# Tuning a nanobody against the UPF0250 protein HMPREF0551_2012

The starting design was a 118-residue nanobody modelled against a helix and neighbouring strand of its target, the bacterial UPF0250 protein HMPREF0551_2012. All structures and binding outcomes here were computed, and none was measured.

Target sequence: MTDPKHPEHLTNEAVPAEPSAVDPLQFPMEFPLKVMGKNEPGFTETIADVLGRHIADFDPKTLDVRHSKGGNYLSLTATFTAHSRQQLDDLYRELSALPQVSYLI

Starting nanobody, numbered sequentially along the chain: EVQLLESGGGEVQPGGSLRLSCAASGFTFSDIMMHWYRQAPGKQREWVSTIMLSGNTNYAESVKGRFTISRDNAKNTLYLQMSSLRAEDTAVYYCARSTGPPGLPDVWGQGTLVTVKP

The predicted pose of the binder on its target:
């Protein structure tokens, strides 16, 4: 019996523990990525450059850019077609290594 | 082969402190985002904190200012320093890793119980 307040994709049951190469995500898929960082010059350009290296035909004008209530942080949302788990892993690894990135979703 | 093992849980009085550890094996620890989650009785598992490859950290609002996540890449160990503990912090605490999106952790530990008794 599934608890409706407990998202199944966040449990060990939603993550394969098997030696199998079967990926639970089904590609290609539309994937929303959100990146947050301090509102400092060059942040959006840096993130757009990273996205452009991982996403074919990425158009920086399609980034949804939002400011925090106090204006100190930016939240960038990119919705793109993801073609493989490796693409997502590589993208998130690169973003996670950036000192400018405060949070990833 | 990939394993996460939490330790350091126990009973503590309100206002007390505990340090949780998570020993990681079977992967290159320094290349992976690491997280703490918790699950109180009768509640869904909730995110507590994340540490990124850069060393940047983020926290759930309910623990900000009281909990500190850290990692020691030389020891393959993730930590959660908990201070000013409250009854609502009583939960099983889990470390988790994600190679991609943080909302999709791919490996979880078995958990360590923290009980804040009144």

The binder's CDR2 straddled the end of the helix, at target Ser96 and Ala97, and the loop and strand running from Pro99 to Leu104. CDR3 reached target Arg85, Asp89 and Tyr92 on the helix, along with the hydrophobic Leu25, Phe31, Leu104 and Ile105. Met33 in CDR1 rested on target Tyr92 and Ser96, and framework Trp47 on target Tyr103. Each round edited the template, meaning the best design so far.

## CDR2 and the far end of CDR3

Round 1 made the edit M52T in CDR2, where the methionine lay against target Val101, Ser102 and Leu104. The variant was a much poorer predicted binder and could not be placed reliably. A short, branched threonine probably could not reach across the strand as flexible methionine did.

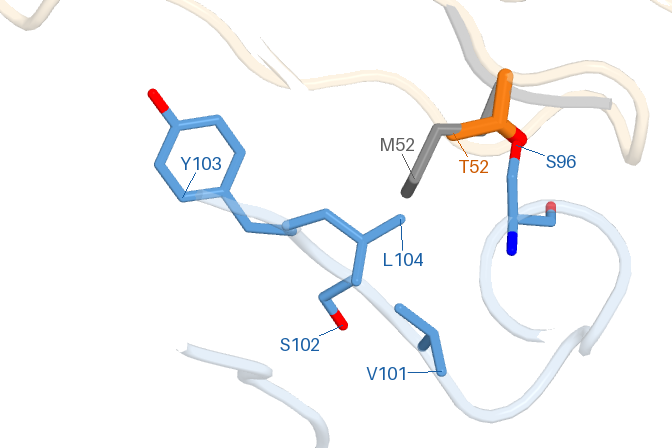
M52T overlaid on the template pose near target Val101, Ser102 and Leu104, with the old side chain gray, the new one orange and target residues blue. Dashes in these pictures mark polar contacts in a single prediction; the text follows the consensus of the predictions, so the two can differ.

In round 2, L104R replaced a CDR3 leucine that touched target Leu25. This was predicted to diminish binding. No dependable pose emerged, but a charged arginine would plausibly be a poor partner for that hydrophobic side chain.

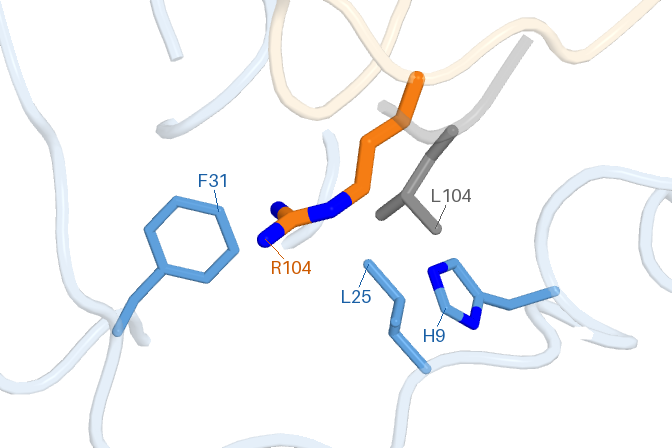
L104R overlaid on the template pose near target His9, Leu25 and Phe31.

Round 3 tested L53A, trimming a CDR2 leucine that contacted target Ser96 and Ala97 and hydrogen-bonded to Ser96 through its backbone. Predicted binding was essentially unchanged, and the template was retained. In a shifted pose, alanine kept the backbone bonds but lost target Ala97, while binder Asp31 gained target Arg93. The backbone may have mattered more here than side-chain length.

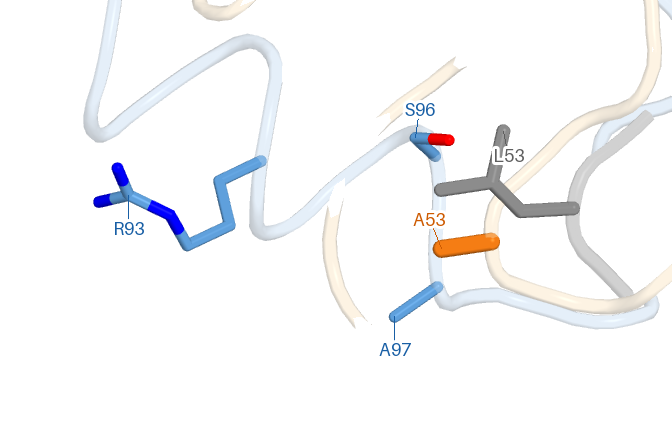
L53A beside target Arg93, Ser96 and Ala97.

Next door, binder Ser54 shared a backbone hydrogen bond with target Ser96 and leaned on Ala97. Round 4's S54K gave a poorer predicted binder with no trustworthy pose. The end of the helix may have left little room for a long, charged side chain.

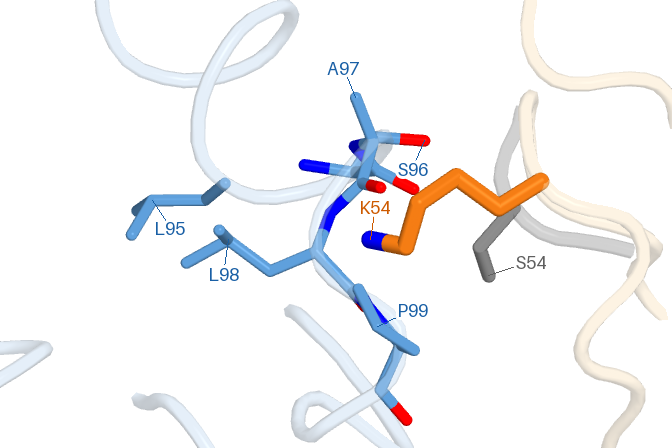
S54K overlaid on the template pose near target Ser96, Ala97 and Pro99.

Round 5 combined M52S/G103Y, replacing the methionine on the target strand and a CDR3 glycine that had no consistent partner. The pair was predicted to diminish binding sharply, and its placement was uncertain. Shortening binder Met52 was a likely contributor given round 1, although neither edit was tested alone.

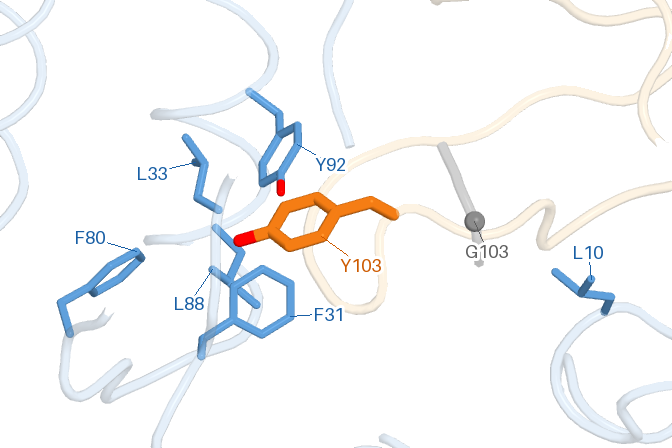
G103Y overlaid on the template pose near target Phe31, Leu88 and Tyr92.

T57N, in round 6, changed a CDR2 threonine that only grazed target Ser102. The result was a poorer predicted binder without a reliable pose. So slight a contact did not explain the loss.

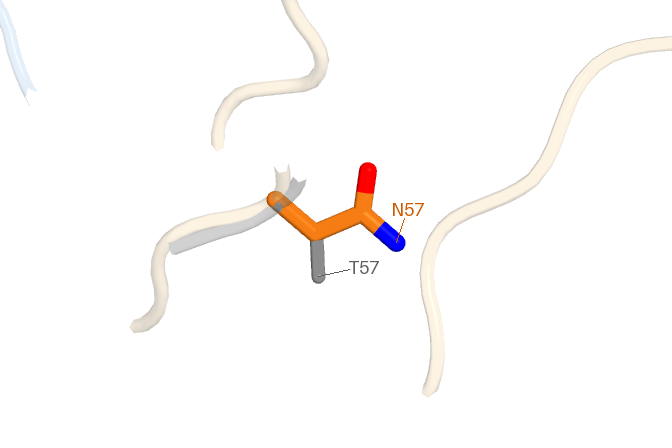
T57N, with no target residue close enough to be drawn.

## The CDR3 tip and the target's hydrophobic patch

Round 7 applied G103L to the CDR3 glycine that lacked a steady contact. It was predicted to boost binding, and the variant became the template. The leucine reached target Ile105 as the pose shifted. Binder Leu53 gained target Arg93, while binder Trp47 and Met52 lost target Tyr103 and Leu104, respectively. Either the new hydrophobic contact or the repositioning could have helped in this particular template.

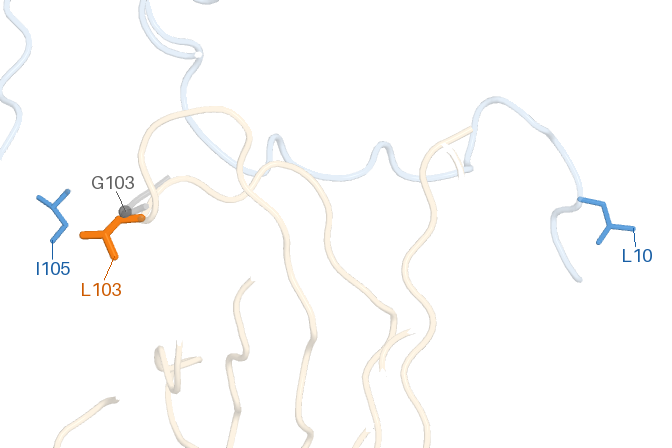
G103L beside target Leu10 and Ile105.

Binder Pro101 nestled against the aromatic rings of target Phe31 and Tyr92, and round 8 replaced it through P101F. This made a far poorer predicted binder, for which no convincing pose was found. Phenylalanine may have been too bulky, and it also removed proline's restraint on the loop.

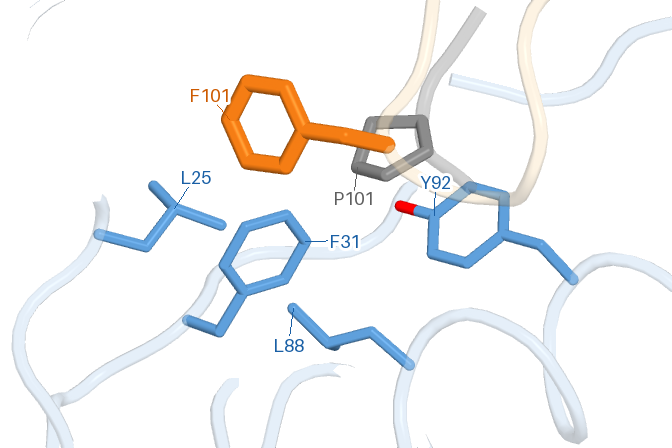
P101F overlaid on the template pose near target Leu25, Phe31, Leu88 and Tyr92.

Round 9 tried P101L at the same aromatic contact. The edit was predicted to diminish binding, even though leucine still touched target Phe31 and Tyr92 and binder Leu104 gained target Pro24. Hydrophobic contact alone was apparently insufficient, which pointed to proline's compact shape or rigidity.

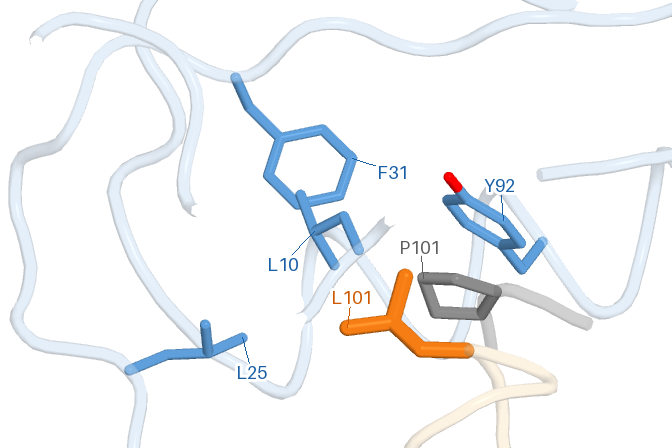
P101L among target Leu10, Leu25, Phe31 and Tyr92.

## Along the target helix

Round 10 introduced L53I/T99Y. In the template, binder Leu53 lay on target Arg93, Ser96 and Ala97, while Thr99 in CDR3 hydrogen-bonded to target Asp89. The double variant was a better predicted binder and was carried forward. The pose shifted, with isoleucine covering the same residues but losing the bond to the backbone of target Ser96. Tyrosine settled against target Asp89 and Arg93, where its broad ring may have covered the helix more fully. The two edits' contributions could not be separated.

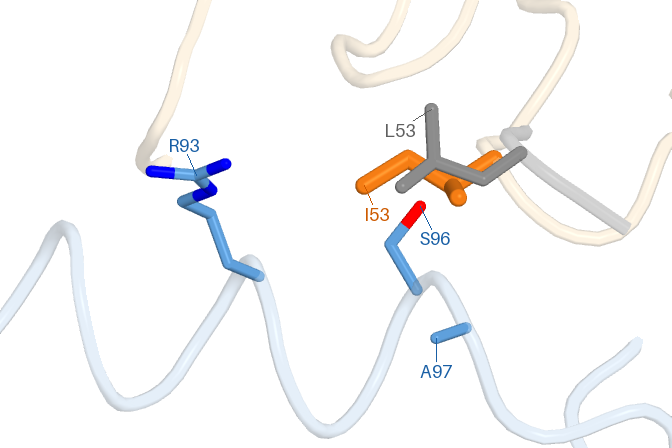
L53I beside target Arg93, Ser96 and Ala97, with the previous binder overlaid on the new pose.

In round 11, I53Y replaced the isoleucine now resting on target Arg93, Ser96 and Ala97. Binding was predicted to diminish greatly, and the model could not settle on a pose. A site that had accepted alanine, leucine and isoleucine seemed unable to accommodate a large ring with a polar tip.

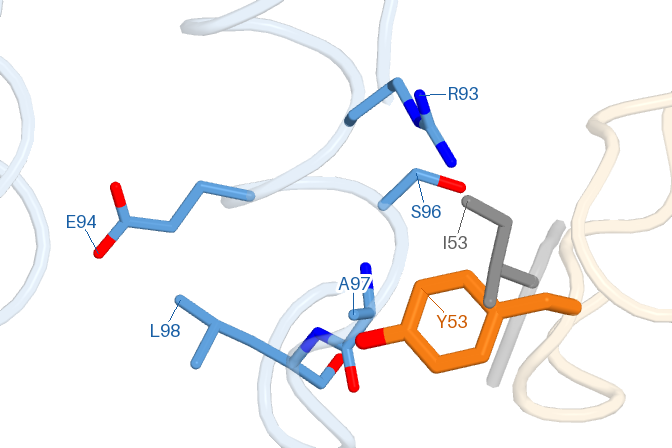
I53Y overlaid on the template pose near target Arg93, Ser96 and Ala97.

Round 12's G100V added a side chain to a CDR3 glycine whose backbone hydrogen-bonded to target Asp89. The variant was a poorer predicted binder. Valine touched target Leu88, Asp89 and Tyr92, but the hydrogen bond disappeared and the pose moved. Among other changes, binder Met33 lost target Tyr92 and binder Leu103 lost target Ile105. Glycine probably allowed a close backbone approach that the added packing could not replace.

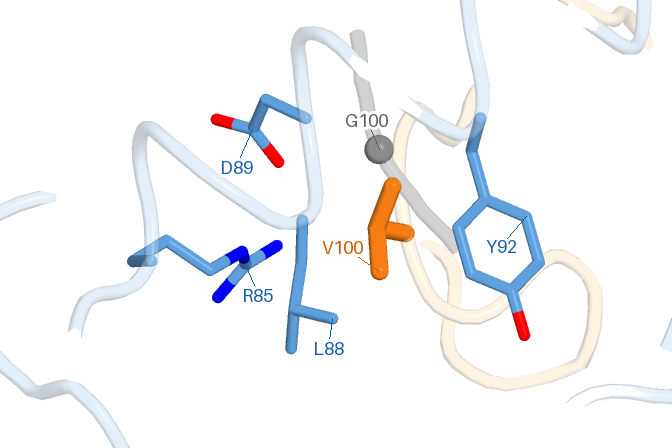
G100V beside target Arg85, Leu88, Asp89 and Tyr92.

Round 13 paired S54H/P101R, altering the serine at target Ser96 and Ala97 and the proline at target Phe31 and Tyr92. A much poorer predicted binder resulted, with no credible placement. Both positions had already resisted larger residues, so either edit or both could have been responsible.

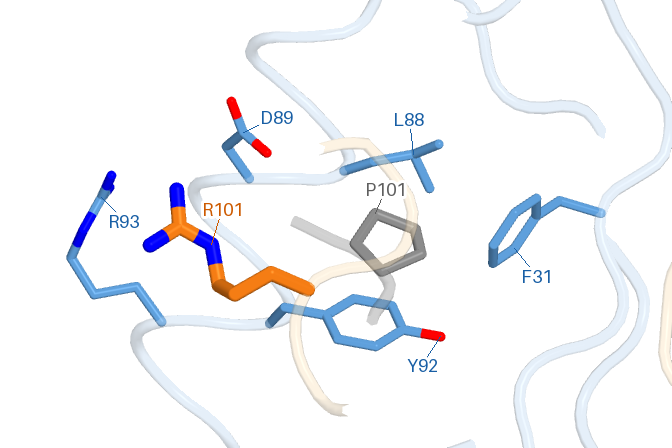
P101R near target Phe31, Leu88, Asp89 and Tyr92.

## The helix end and the target's loops

In round 14, N56V replaced a CDR2 asparagine that hydrogen-bonded to the backbone of target Pro99 and Val101. This was predicted to diminish binding. Valine touched target Ser102 instead, and the shifted pose cost binder Ile53 its hydrogen bond to target Ser96. New packing by binder Tyr37 and Met52 apparently did not make up for the polar contacts, which valine's side chain could not form.

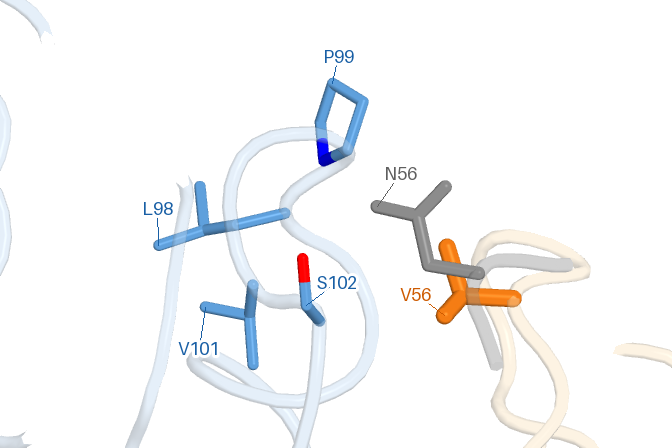
N56V beside target Pro99, Val101 and Ser102.

Round 15 tested S54R at the serine beside target Ser96 and Ala97. It produced a far poorer predicted binder whose position remained unresolved. Together with the lysine and histidine variants, this suggested a need for a small residue, although positive charge may also have been unwelcome.

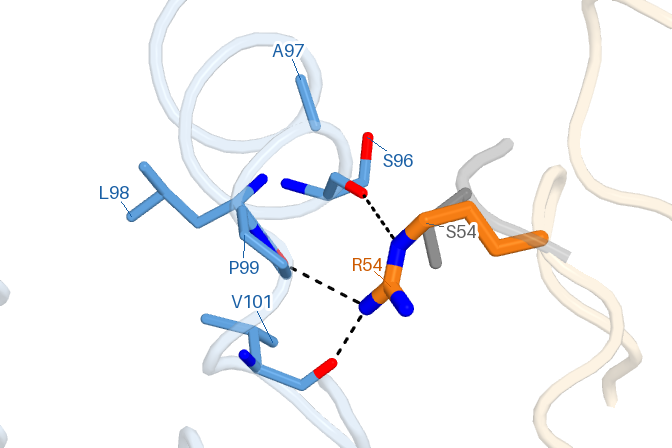
S54R near target Ser96, Ala97 and Pro99.

With I53N, round 16 put a polar amide where isoleucine met target Arg93, Ser96 and Ala97. The edit was predicted to diminish binding severely. Asparagine hydrogen-bonded to target Ser96 but no longer touched Arg93, and in the altered pose binder Met52 traded target Val101 for Ser96. The new bond may not have repaid the cost of stripping water from the amide.

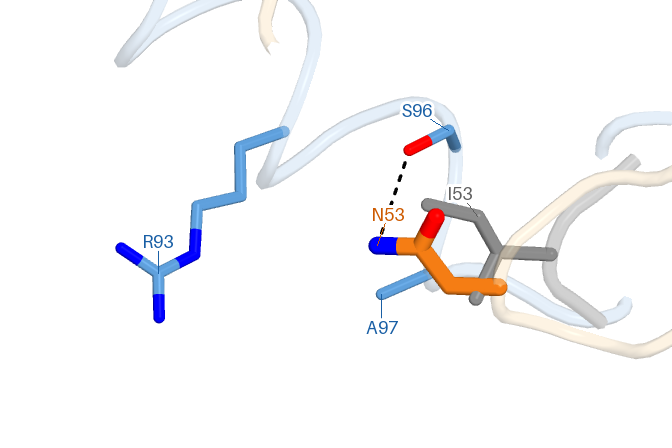
I53N beside target Arg93, Ser96 and Ala97.

Round 17 made L103G, restoring the starting glycine in place of the leucine on target Ile105. The variant was a better predicted binder and became the template. In the shifted pose, glycine brushed the target loop from Pro19 to Val22. Framework Trp47 met target Glu18 and Pro19, and binder Glu61 formed a backbone hydrogen bond to Glu18. Since the opposite edit had helped in round 7, the preference here appeared to depend on context: with binder Ile53 and Tyr99 present, glycine may have made room for the target loop.

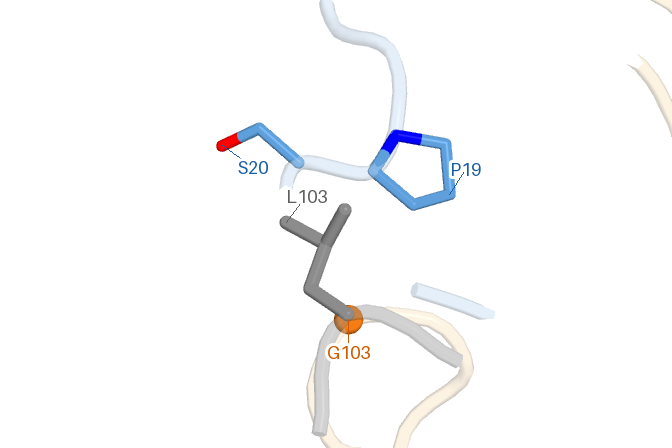
L103G near target Pro19 and Ser20, with the previous binder overlaid on the new pose.

Round 18 repeated N56V on this template, where the asparagine still bonded to the backbone of target Pro99 and Val101. This time the variant was a much poorer predicted binder, lacking any reliable pose. Losses in both templates supported a role for those hydrogen bonds.

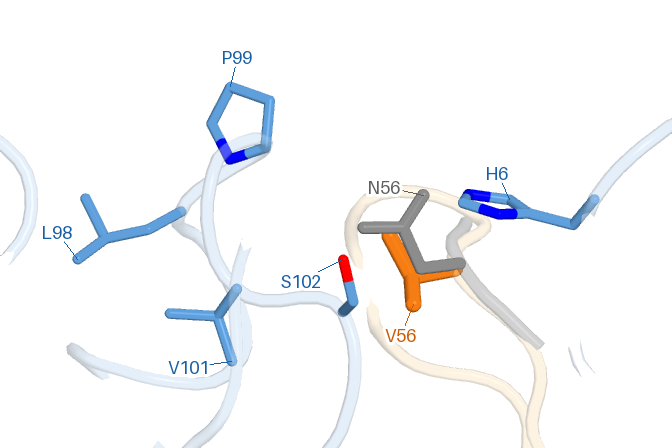
N56V overlaid on the template pose near target Pro99, Val101 and Ser102.

## The interface as a whole

The best design was the round 17 template. It differed from the start only by L53I/T99Y and was a far better predicted binder, with a confidently modelled interface.

Final nanobody: EVQLLESGGGEVQPGGSLRLSCAASGFTFSDIMMHWYRQAPGKQREWVSTIMISGNTNYAESVKGRFTISRDNAKNTLYLQMSSLRAEDTAVYYCARSYGPPGLPDVWGQGTLVTVKP

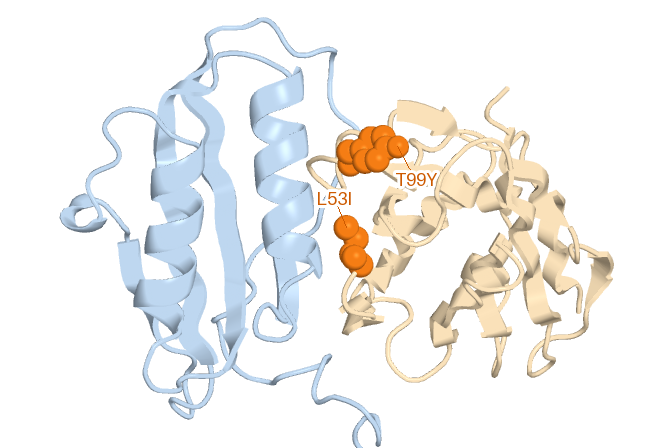
The final complex, with the target pale blue, the binder pale orange and the side chains changed by L53I/T99Y as orange spheres.

Along the target helix, the predictions favored close backbone contact supported by well-fitted side chains. Binder Ile53 and a small Ser54 hydrogen-bonded to target Ser96, binder Gly100 to target Asp89, and binder Tyr99 lay across target Asp89 and Arg93. Beyond the helix, they favored a long, flexible methionine at binder position 52 and an asparagine at 56 to engage the target's backbone. The hydrophobic patch around target Leu25, Phe31, Tyr92 and Ile105 was covered by binder Pro101, Pro102 and Leu104, although Pro102 was never varied.

The predictions disfavored short polar residues at binder position 52, tyrosine or asparagine at 53, large or positive residues at 54, valine at 56 or 100, asparagine at 57, larger replacements for Pro101 and arginine at 104. Position 103 had no fixed preference, so it was best judged afresh once other parts of the interface had changed.